# Reading a nanobody interface, one variant at a time

The target, a DUF6984 domain-containing protein from Gammaproteobacteria: MHLLFILEFKHMKDLRSPSQTENAILNILASHEFPGNIEIKNQLNNCKVRTIDKDGSIEIKINADKKRANVKERIPVEAKLETDTYPIYFLLHVIDGYAVELEVYKADSSGYDHINKIENLSKLHVFA

The starting binder, a 112-residue nanobody: EVQLVESGGGLVQAGGSLRLSCVASGIDIKYHRTAWYRQPPGNERDWVATIYRDRIHYADSVKGRFTVSRDNAKNTLYLQMNSLEPEDTATYYCWDHRNDIWGQGTLVTVSS

Here is the predicted structure of the unmutated complex.
């Protein structure tokens, strides 16, 4: 158990393609209407990511040839998932017109790896 | 260097109030997810409340009695504790998620 967790955690630190669930969440967020979302959606196509904390937050690396988005807000879009206890939040960070991070956290800081434990993405409430 | 310093702890009678402070340096707490935790004697550290951006969440055990606030100009996080009970006795810590940094803690003792 401990060794398998360590091996999985090390793998998540490397730059990689997003998981199916990570891609789905990113697409849900970027498909919500906010200024610049079309360019952000294009940026996220074939991006690379790296897990950066226990909650499953990911750093996003956009291909250099992708068009800069006209996004003024640091966090132009986010989602909320209700749970039995405290909600989980997903925040898309945009800096200088490029997506740079999907921040994930549960309000009480409990649990881990929240992205990969979501069973029903239709429960996400997206807002800008 | 990121540093968090708690203060304001002390001895108080049940039903009383205290206000704790957490002064931050090396970060701008306006943009950081920060939290209050407490560790009762002989027990594990328990989550009390989180503040991030415009949202605040409280543990059920303190909801309605404790209030978190932030003074951005002083880079200080506050915990107002009202209607204190003996089970609120603990060392109280503030925490910055991004850096995984804890303060040294401040002891609150609630006597009957």
């Amino acid at each position: 158990m401990h060794l398998l967790f360590i091996l999985e955690f090390k793998h998540m630190k490397d730059l990689r393609s997003p998981s199916q669930t990570e891609n789905a969440i990113l697409n849900i967020l970027a498909s919500h209407e906010f200024p610049g979302n079309i360019e952000i959606k294009n940026q996220l196509n074939n991006c690379k990511v790296r897990t950066i904390d226990k909650d499953g937050s990911i750093e996003i690396k956009i291909n250099a040839d992708k068009k800069r988005a006209n996004v003024k807000e640091r966090i132009p879009v986010e989602a909320k998932l209700e749970t039995d206890t405290y909600p989980i939040y997903f925040l898309l960070h945009v800096i200088d017109g490029y997506a740079v991070e999907l921040e994930v956290y549960k309000a009480d800081s409990s649990g881990y790896d929240h992205i990969n434990k979501i069973e029903n993405l239709s429960k996400l409430h997206v807002f800008a | 260097e990121v540093q968090l310093v708690e203060s304001g702890g002390g001895l108080v009678q049940a039903g009383g109030s205290l206000r704790l402070s957490c002064v931050a340096s090396g970060i701008d707490i306006k943009y950081h997810r920060t939290a209050w935790y407490r560790q009762p004697p002989g027990n594990e550290r328990d989550w009390v409340a989180t503040i991030y951006r415009d949202r605040i969440h409280y543990a059920d055990s303190v909801k309605g009695r404790f209030t978190v606030s932030r003074d951005n100009a002083k880079n200080t996080l506050y915990l107002q504790m009202n209607s204190l009970e003996p089970e609120d006795t603990a060392t109280y810590y503030c925490w910055d998620h991004r850096n995984d940094i804890w303060g040294q803690g401040t002891l609150v003792t609630v006597s009957s």

The site spans target strands bearing Tyr89, Leu91, Tyr105 and the acidic Glu78, Glu101 and Glu103. Surrounding loops contribute Asp55, Ile75, Tyr86, Ala107 and Ser109. The binder meets this surface with all three CDR loops and some framework. Numbering is sequential along each chain, rather than following an antibody scheme.

Every structure and binding verdict here is computed, and none is measured. Each variant is built on and compared with the baseline, the best design so far.

## Y52T+Y58F

Q: Would Y52T+Y58F tighten or loosen the grip on the target?

A: Loosen it greatly, the model predicts. In CDR2, Tyr52 hydrogen-bonds to target Glu103 and rests against it and Tyr105. The shorter threonine keeps only Tyr105. Phe58 loses the backbone hydrogen bond to target Tyr86, and binder Arg53 loses its salt bridge to Glu78. Lost reach at 52 is a plausible cause, but the mutations are not separated.

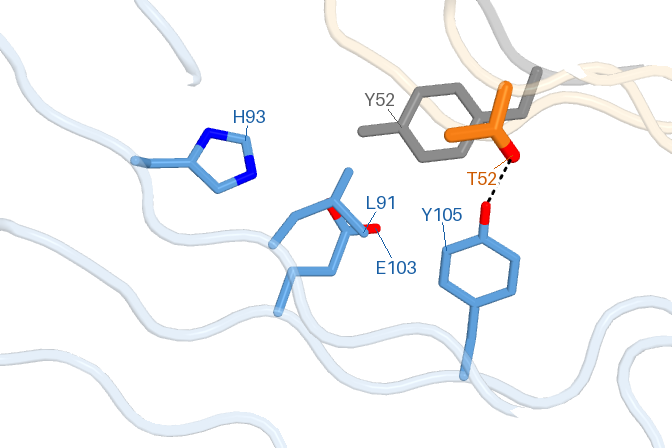
Y52T near target Leu91, Glu103 and Tyr105, with the old side chain gray, the new one orange and target residues blue. Here and below, any dashes link polar atoms that lie close in one sampled model; some don't hold up in repeat predictions, and the text doesn't count them.

## R33E+A59F

Q: Rank R33E+A59F against the baseline: which binds more strongly?

A: The baseline, by a wide predicted margin. Arg33 in CDR1 forms a salt bridge with target Asp55, lies against Tyr105 and hydrogen-bonds to Ser109, while Ala59 in CDR2 only grazes Tyr86. The variant cannot be placed reliably on the target. Glutamate may be repelled by this acidic patch, though Phe59 could contribute.

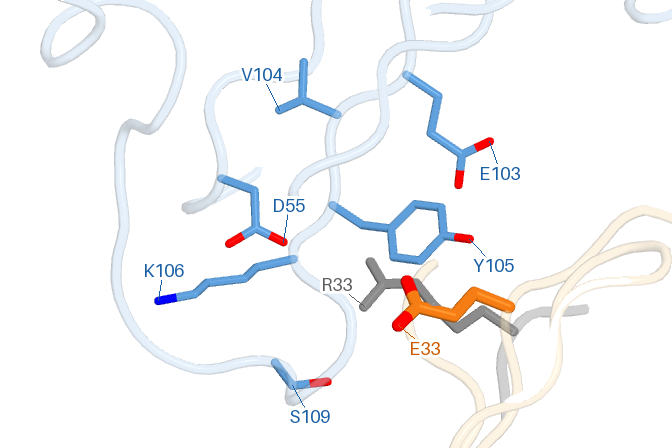
R33E with target Asp55, Glu103, Tyr105 and Ser109.

## T50L

Q: What does T50L do to affinity for the target?

A: Lowers it, in the prediction. Thr50 in CDR2 hydrogen-bonds to the backbone of target Ala107. Leucine touches Ala107 and Tyr105 but has no hydroxyl to make that bond. Binder Arg33 and Tyr58 also lose hydrogen bonds, and new contacts elsewhere apparently fail to compensate.

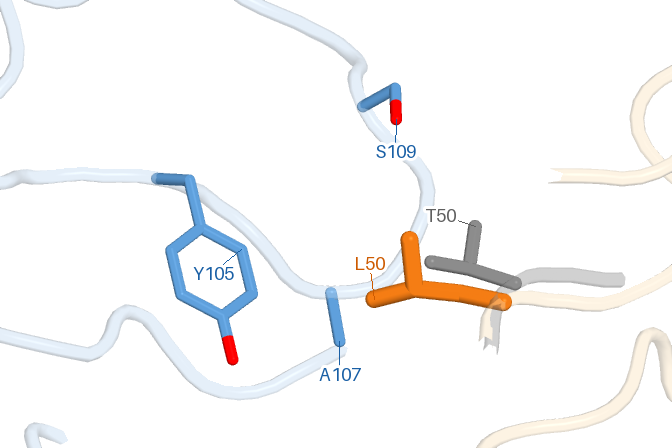
T50L with target Tyr105, Ala107 and Ser109.

## Y58I+A59W

Q: Would you keep the Y58I+A59W variant or drop it?

A: Either way; predicted binding hardly shifts, so the baseline stays. Both new CDR2 side chains only brush target Tyr86. The backbone hydrogen bond from position 58 disappears, while binder Asp60 gains a bond to Tyr86, perhaps offsetting it.

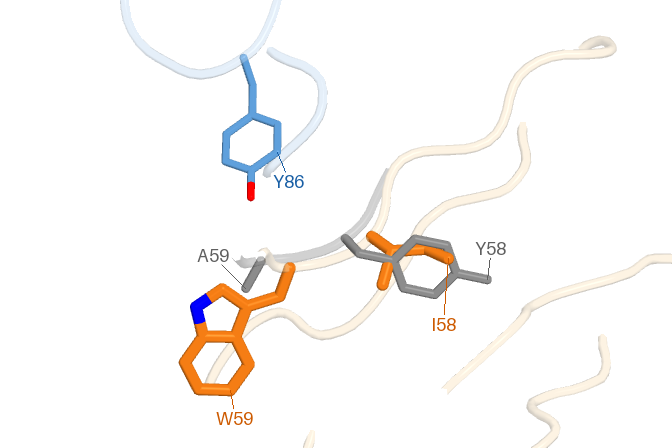
Y58I+A59W with target Tyr86.

## R33Y

Q: Would R33Y tighten or loosen the hold?

A: Loosen it sharply, by the model's estimate. No dependable bound structure emerges. Tyrosine lacks the charge that paired with target Asp55, and its rigid ring may fit poorly beside Tyr105, though that remains a guess.

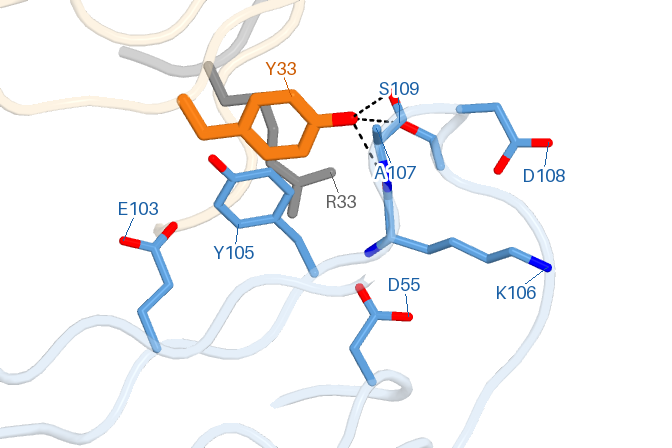
R33Y with target Asp55, Tyr105 and Ser109.

## R33Q+Y58V

Q: Which binds more strongly, R33Q+Y58V or the baseline?

A: The baseline is predicted to. Gln33 still lies against target Tyr105 but gives up the links to Asp55 and Ser109. Val58 loses the backbone bond to Tyr86. Either change could matter, and a new salt bridge from binder Arg98 to target Asp53 does not rescue the pair.

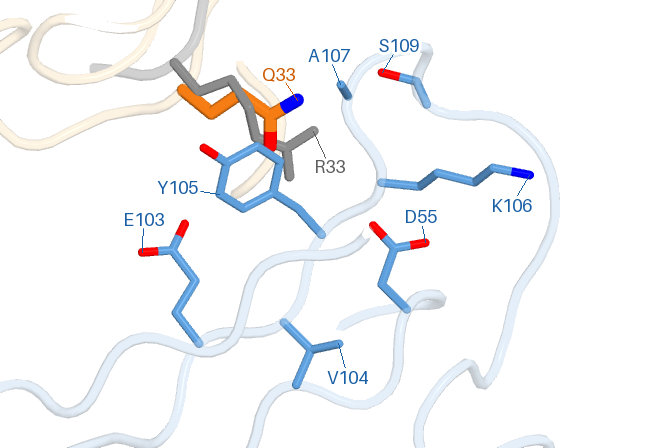
R33Q with target Asp55, Tyr105 and Ser109.

## R33S

Q: What happens to affinity with R33S?

A: The computed affinity falls. Serine keeps only the contact with target Tyr105, and binder Tyr52 loses its hold on Glu103. A small polar side chain seems to offer too little in exchange for arginine's interactions.

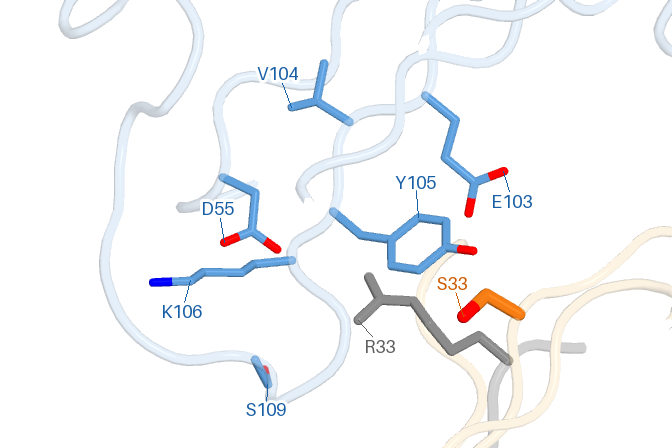
R33S with target Asp55, Glu103 and Tyr105.

## A59L

Q: Is A59L one to keep or drop?

A: Either way; modelled binding is about level, and the baseline stands. Leucine, like alanine, merely skims target Tyr86. This position appears too peripheral for added bulk to help.

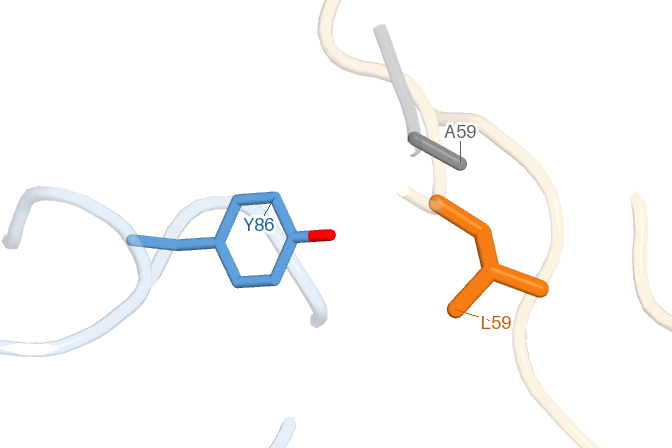
A59L with target Tyr86.

## R55N

Q: Would R55N tighten or loosen the grip?

A: Tighten it, the model predicts, making this the new baseline. Arg55 in CDR2 forms a salt bridge with target Glu78, touches Tyr89 and hydrogen-bonds to Tyr105. Asparagine keeps Tyr89 and meets Glu78 with a hydrogen bond instead. Binder Tyr31 now reaches target Arg74, and Tyr52 reaches Leu91. The compact amide may let its neighbors settle closer, while binder Arg53 still supplies a charge for Glu78.

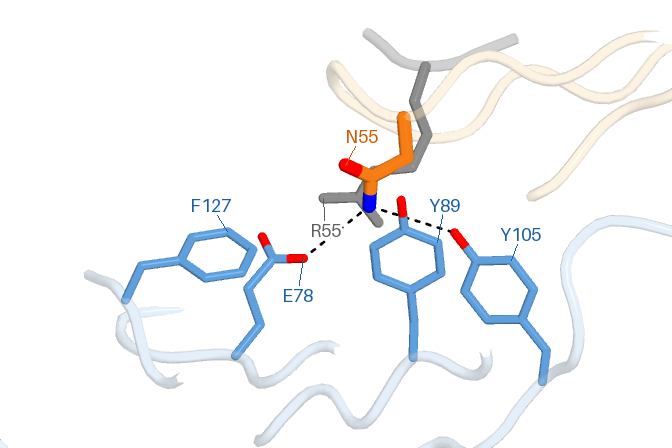
R55N with target Glu78, Tyr89 and Tyr105.

## T50I

Q: Rank T50I against the baseline: which binds more strongly?

A: The baseline, and the predicted gap is large. The model finds no convincing placement for this variant. Isoleucine shares threonine's branching but, like leucine, is bulkier and cannot hydrogen-bond to target Ala107. Both results suggest a need for something small and polar.

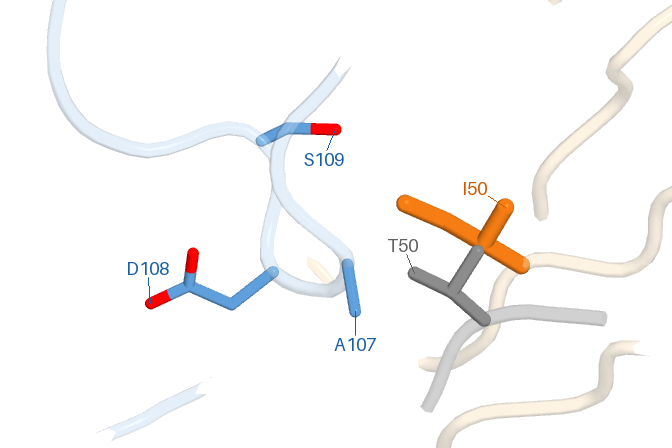
T50I with target Ala107, Asp108 and Ser109.

## Y52R

Q: What does Y52R do to affinity?

A: Leaves it about unchanged in the model, so the baseline remains. Arginine preserves the contacts with target Leu91 and Tyr105 and swaps the Glu103 hydrogen bond for a salt bridge. Binder Arg98 loses its own bridge to Glu103, so the charge pairing may simply have changed hands.

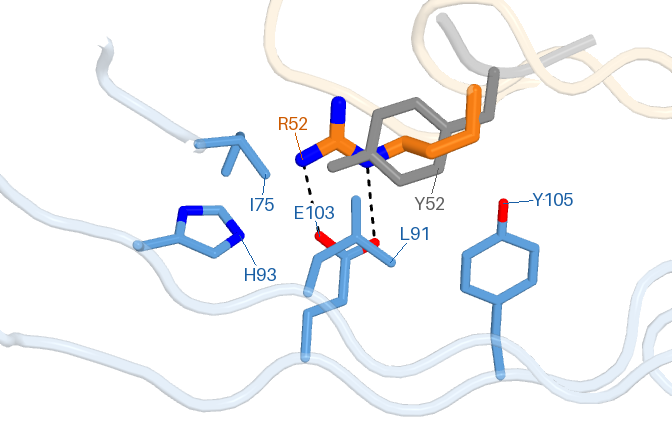
Y52R with target Leu91, Glu103 and Tyr105.

## K30R+Y52F

Q: Would you keep K30R+Y52F or drop it?

A: Keep it; predicted binding improves, and it becomes the baseline. Phe52 gives up the hydrogen bond to target Glu103 but still touches Glu103, Leu91 and Tyr105, and adds Ile75. A nonpolar ring plausibly suits Ile75 and Leu91. Position 30 in CDR1 has no steady target contact before or after, but its effect is not isolated.

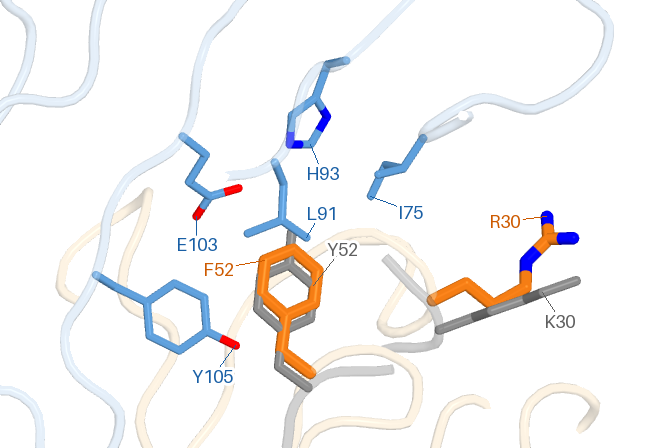
K30R+Y52F with target Ile75, Leu91, Glu103 and Tyr105.

## R33V

Q: Would R33V tighten or loosen the hold on the target?

A: Tighten it, by prediction, and the baseline advances. Valine drops the links to target Asp55 and Ser109 while staying against Tyr105. Binder His97 picks up a hydrogen bond to Asp55, framework Trp47 gains one to the Ala107 backbone, and Phe52 shifts from Glu103 and Tyr105 toward Glu78.

A compact nonpolar group may suit the Tyr105 ring better than serine or glutamine, while leaving room for neighbors. Those were tried on an earlier baseline, however, so context may also matter.

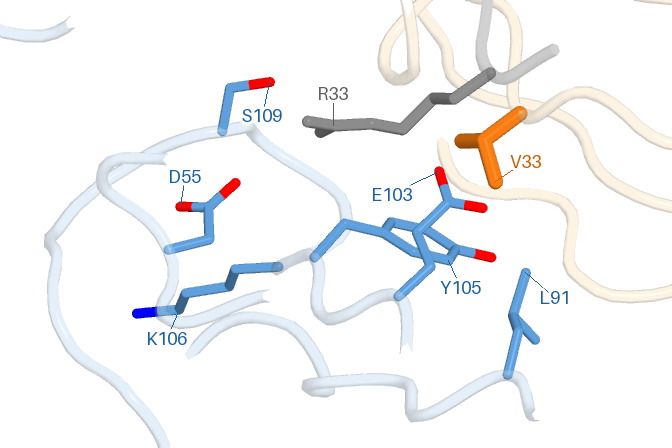
R33V with target Asp55, Tyr105 and Ser109.

## F52L

Q: Which binds more strongly, F52L or the baseline?

A: The baseline, according to the model. Phe52 spans target Ile75, Glu78 and Leu91, whereas leucine reaches only Leu91. Despite gains elsewhere, hydrophobicity without reach seems insufficient.

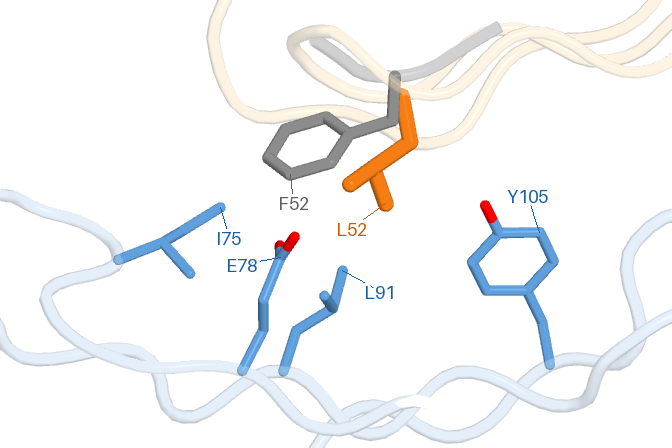
F52L with target Ile75, Glu78 and Leu91.

## F52N+R98A

Q: What does F52N+R98A do to affinity?

A: Lowers the predicted affinity. Asn52 hydrogen-bonds to target Glu78 and Tyr105 but abandons Ile75 and Leu91. In CDR3, Ala98 loses arginine's salt bridge to target Glu101 and its contact with His93. The result fits a preference for a large residue at 52, though both mutations remove contacts.

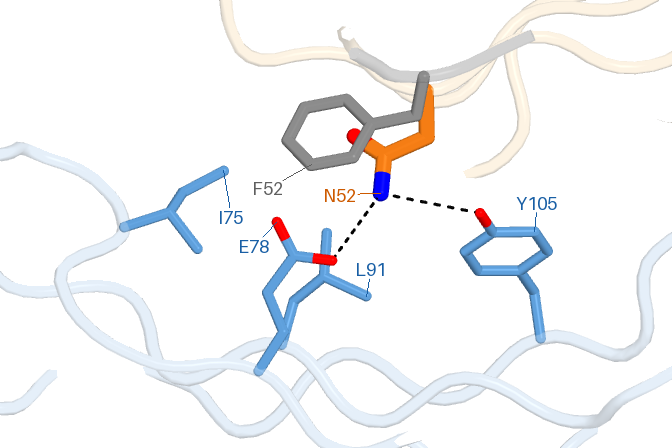
F52N with target Ile75, Glu78, Leu91 and Tyr105.

## R53H+Y58Q

Q: Keep R53H+Y58Q, or drop it?

A: Either way; computed binding is much the same, and the baseline holds. Arg53 in CDR2 pairs with target Glu78 and hydrogen-bonds to the Ile75 backbone, while histidine only grazes Glu78. Gln58 retains the backbone bond to Tyr86. Binder Arg98 gains salt bridges to target Asp53 and Glu103, which may balance the losses.

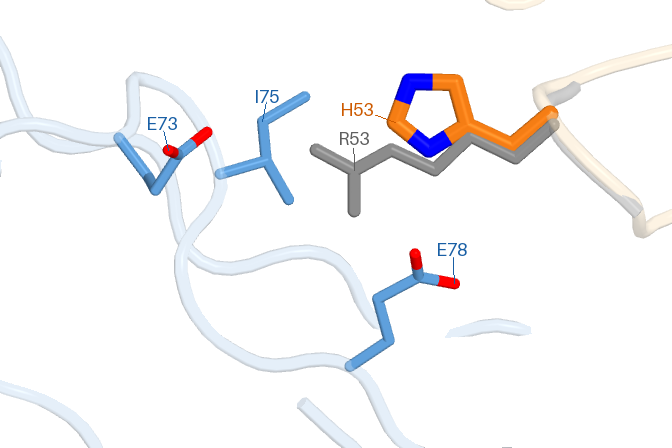
R53H with target Glu73, Ile75 and Glu78.

## R98S+D100N

Q: Would R98S+D100N tighten or loosen the grip?

A: Likely neither, in the model, so it is not carried forward. Ser98 loses the bridge to target Glu101 but also removes a positive charge near target Arg74, and the effects may cancel. Position 100, also in CDR3, makes no lasting target contact in either form.

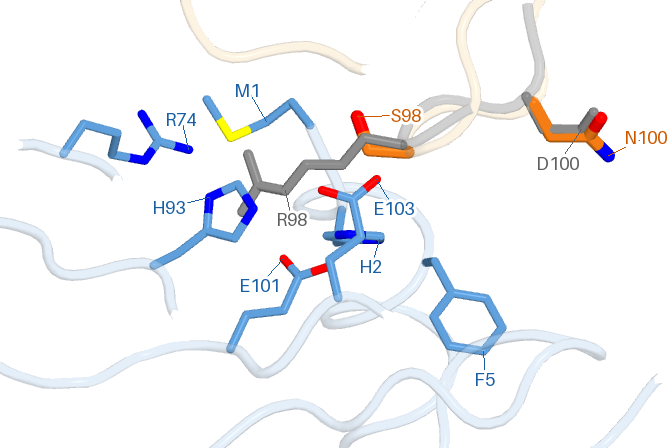
R98S+D100N with target Arg74, His93, Glu101 and Glu103.

## H97N

Q: Rank H97N against the baseline: which binds more strongly?

A: Neither; their predictions look equivalent, and histidine stays. His97 in CDR3 hydrogen-bonds to target Asp55, Glu103 and the Val104 backbone, and leans on Tyr105. Asparagine retains only the Glu103 bond. The contacts do not explain why this costs so little.

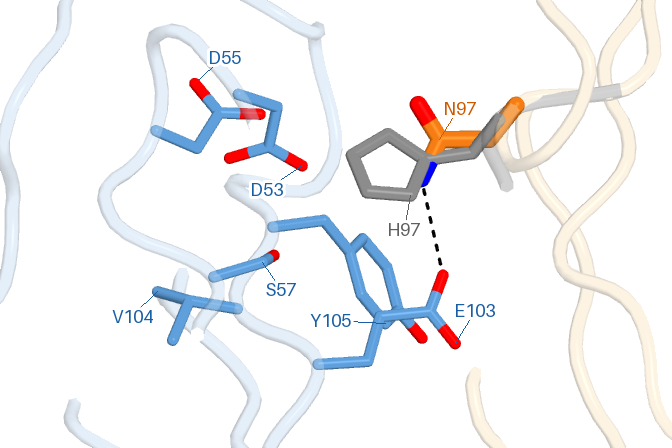
H97N with target Asp55, Glu103, Val104 and Tyr105.

## The resulting design

The best design carries K30R+R33V+Y52F+R55N: EVQLVESGGGLVQAGGSLRLSCVASGIDIRYHVTAWYRQPPGNERDWVATIFRDNIHYADSVKGRFTVSRDNAKNTLYLQMNSLEPEDTATYYCWDHRNDIWGQGTLVTVSS

It is predicted to bind far better than the starting nanobody, with a confidently modelled interface.

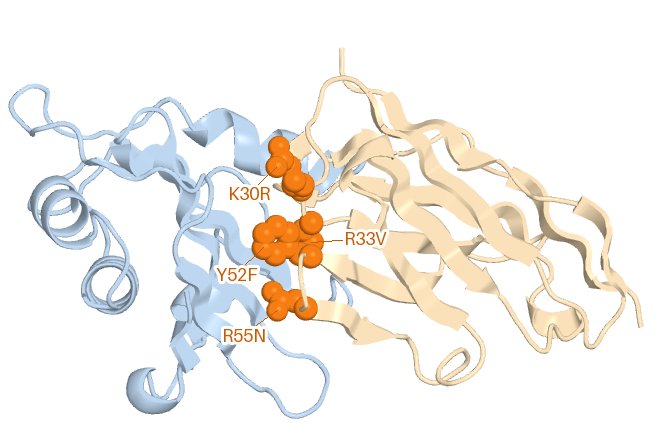
The whole final complex, with the target pale blue, the binder pale orange and side chains that differ from the start as orange spheres.

## What this target wants

The predictions favor close fit over added charge pairs, despite the acidic site. In binder CDR2, they favor threonine at 50 for the target's Ala107 backbone, and a neutral amide at 55 beside Glu78 and Tyr89. Position 52 does best with a large side chain, with phenylalanine covering target Ile75 and Leu91 in the best design. In CDR1, compact, nonpolar valine at 33 suits target Tyr105 once those CDR2 residues are in place.

Binder Trp47 and His57 also hold the target's Tyr86 and Ala107 region, though neither was varied. Positions 53, 58, 59, 97 and 98 each accept some substitution with little predicted change, often alongside another mutation.

The predictions argue against bulky hydrophobics at 50, smaller side chains at 52, and tyrosine, serine or probably glutamate and glutamine at 33.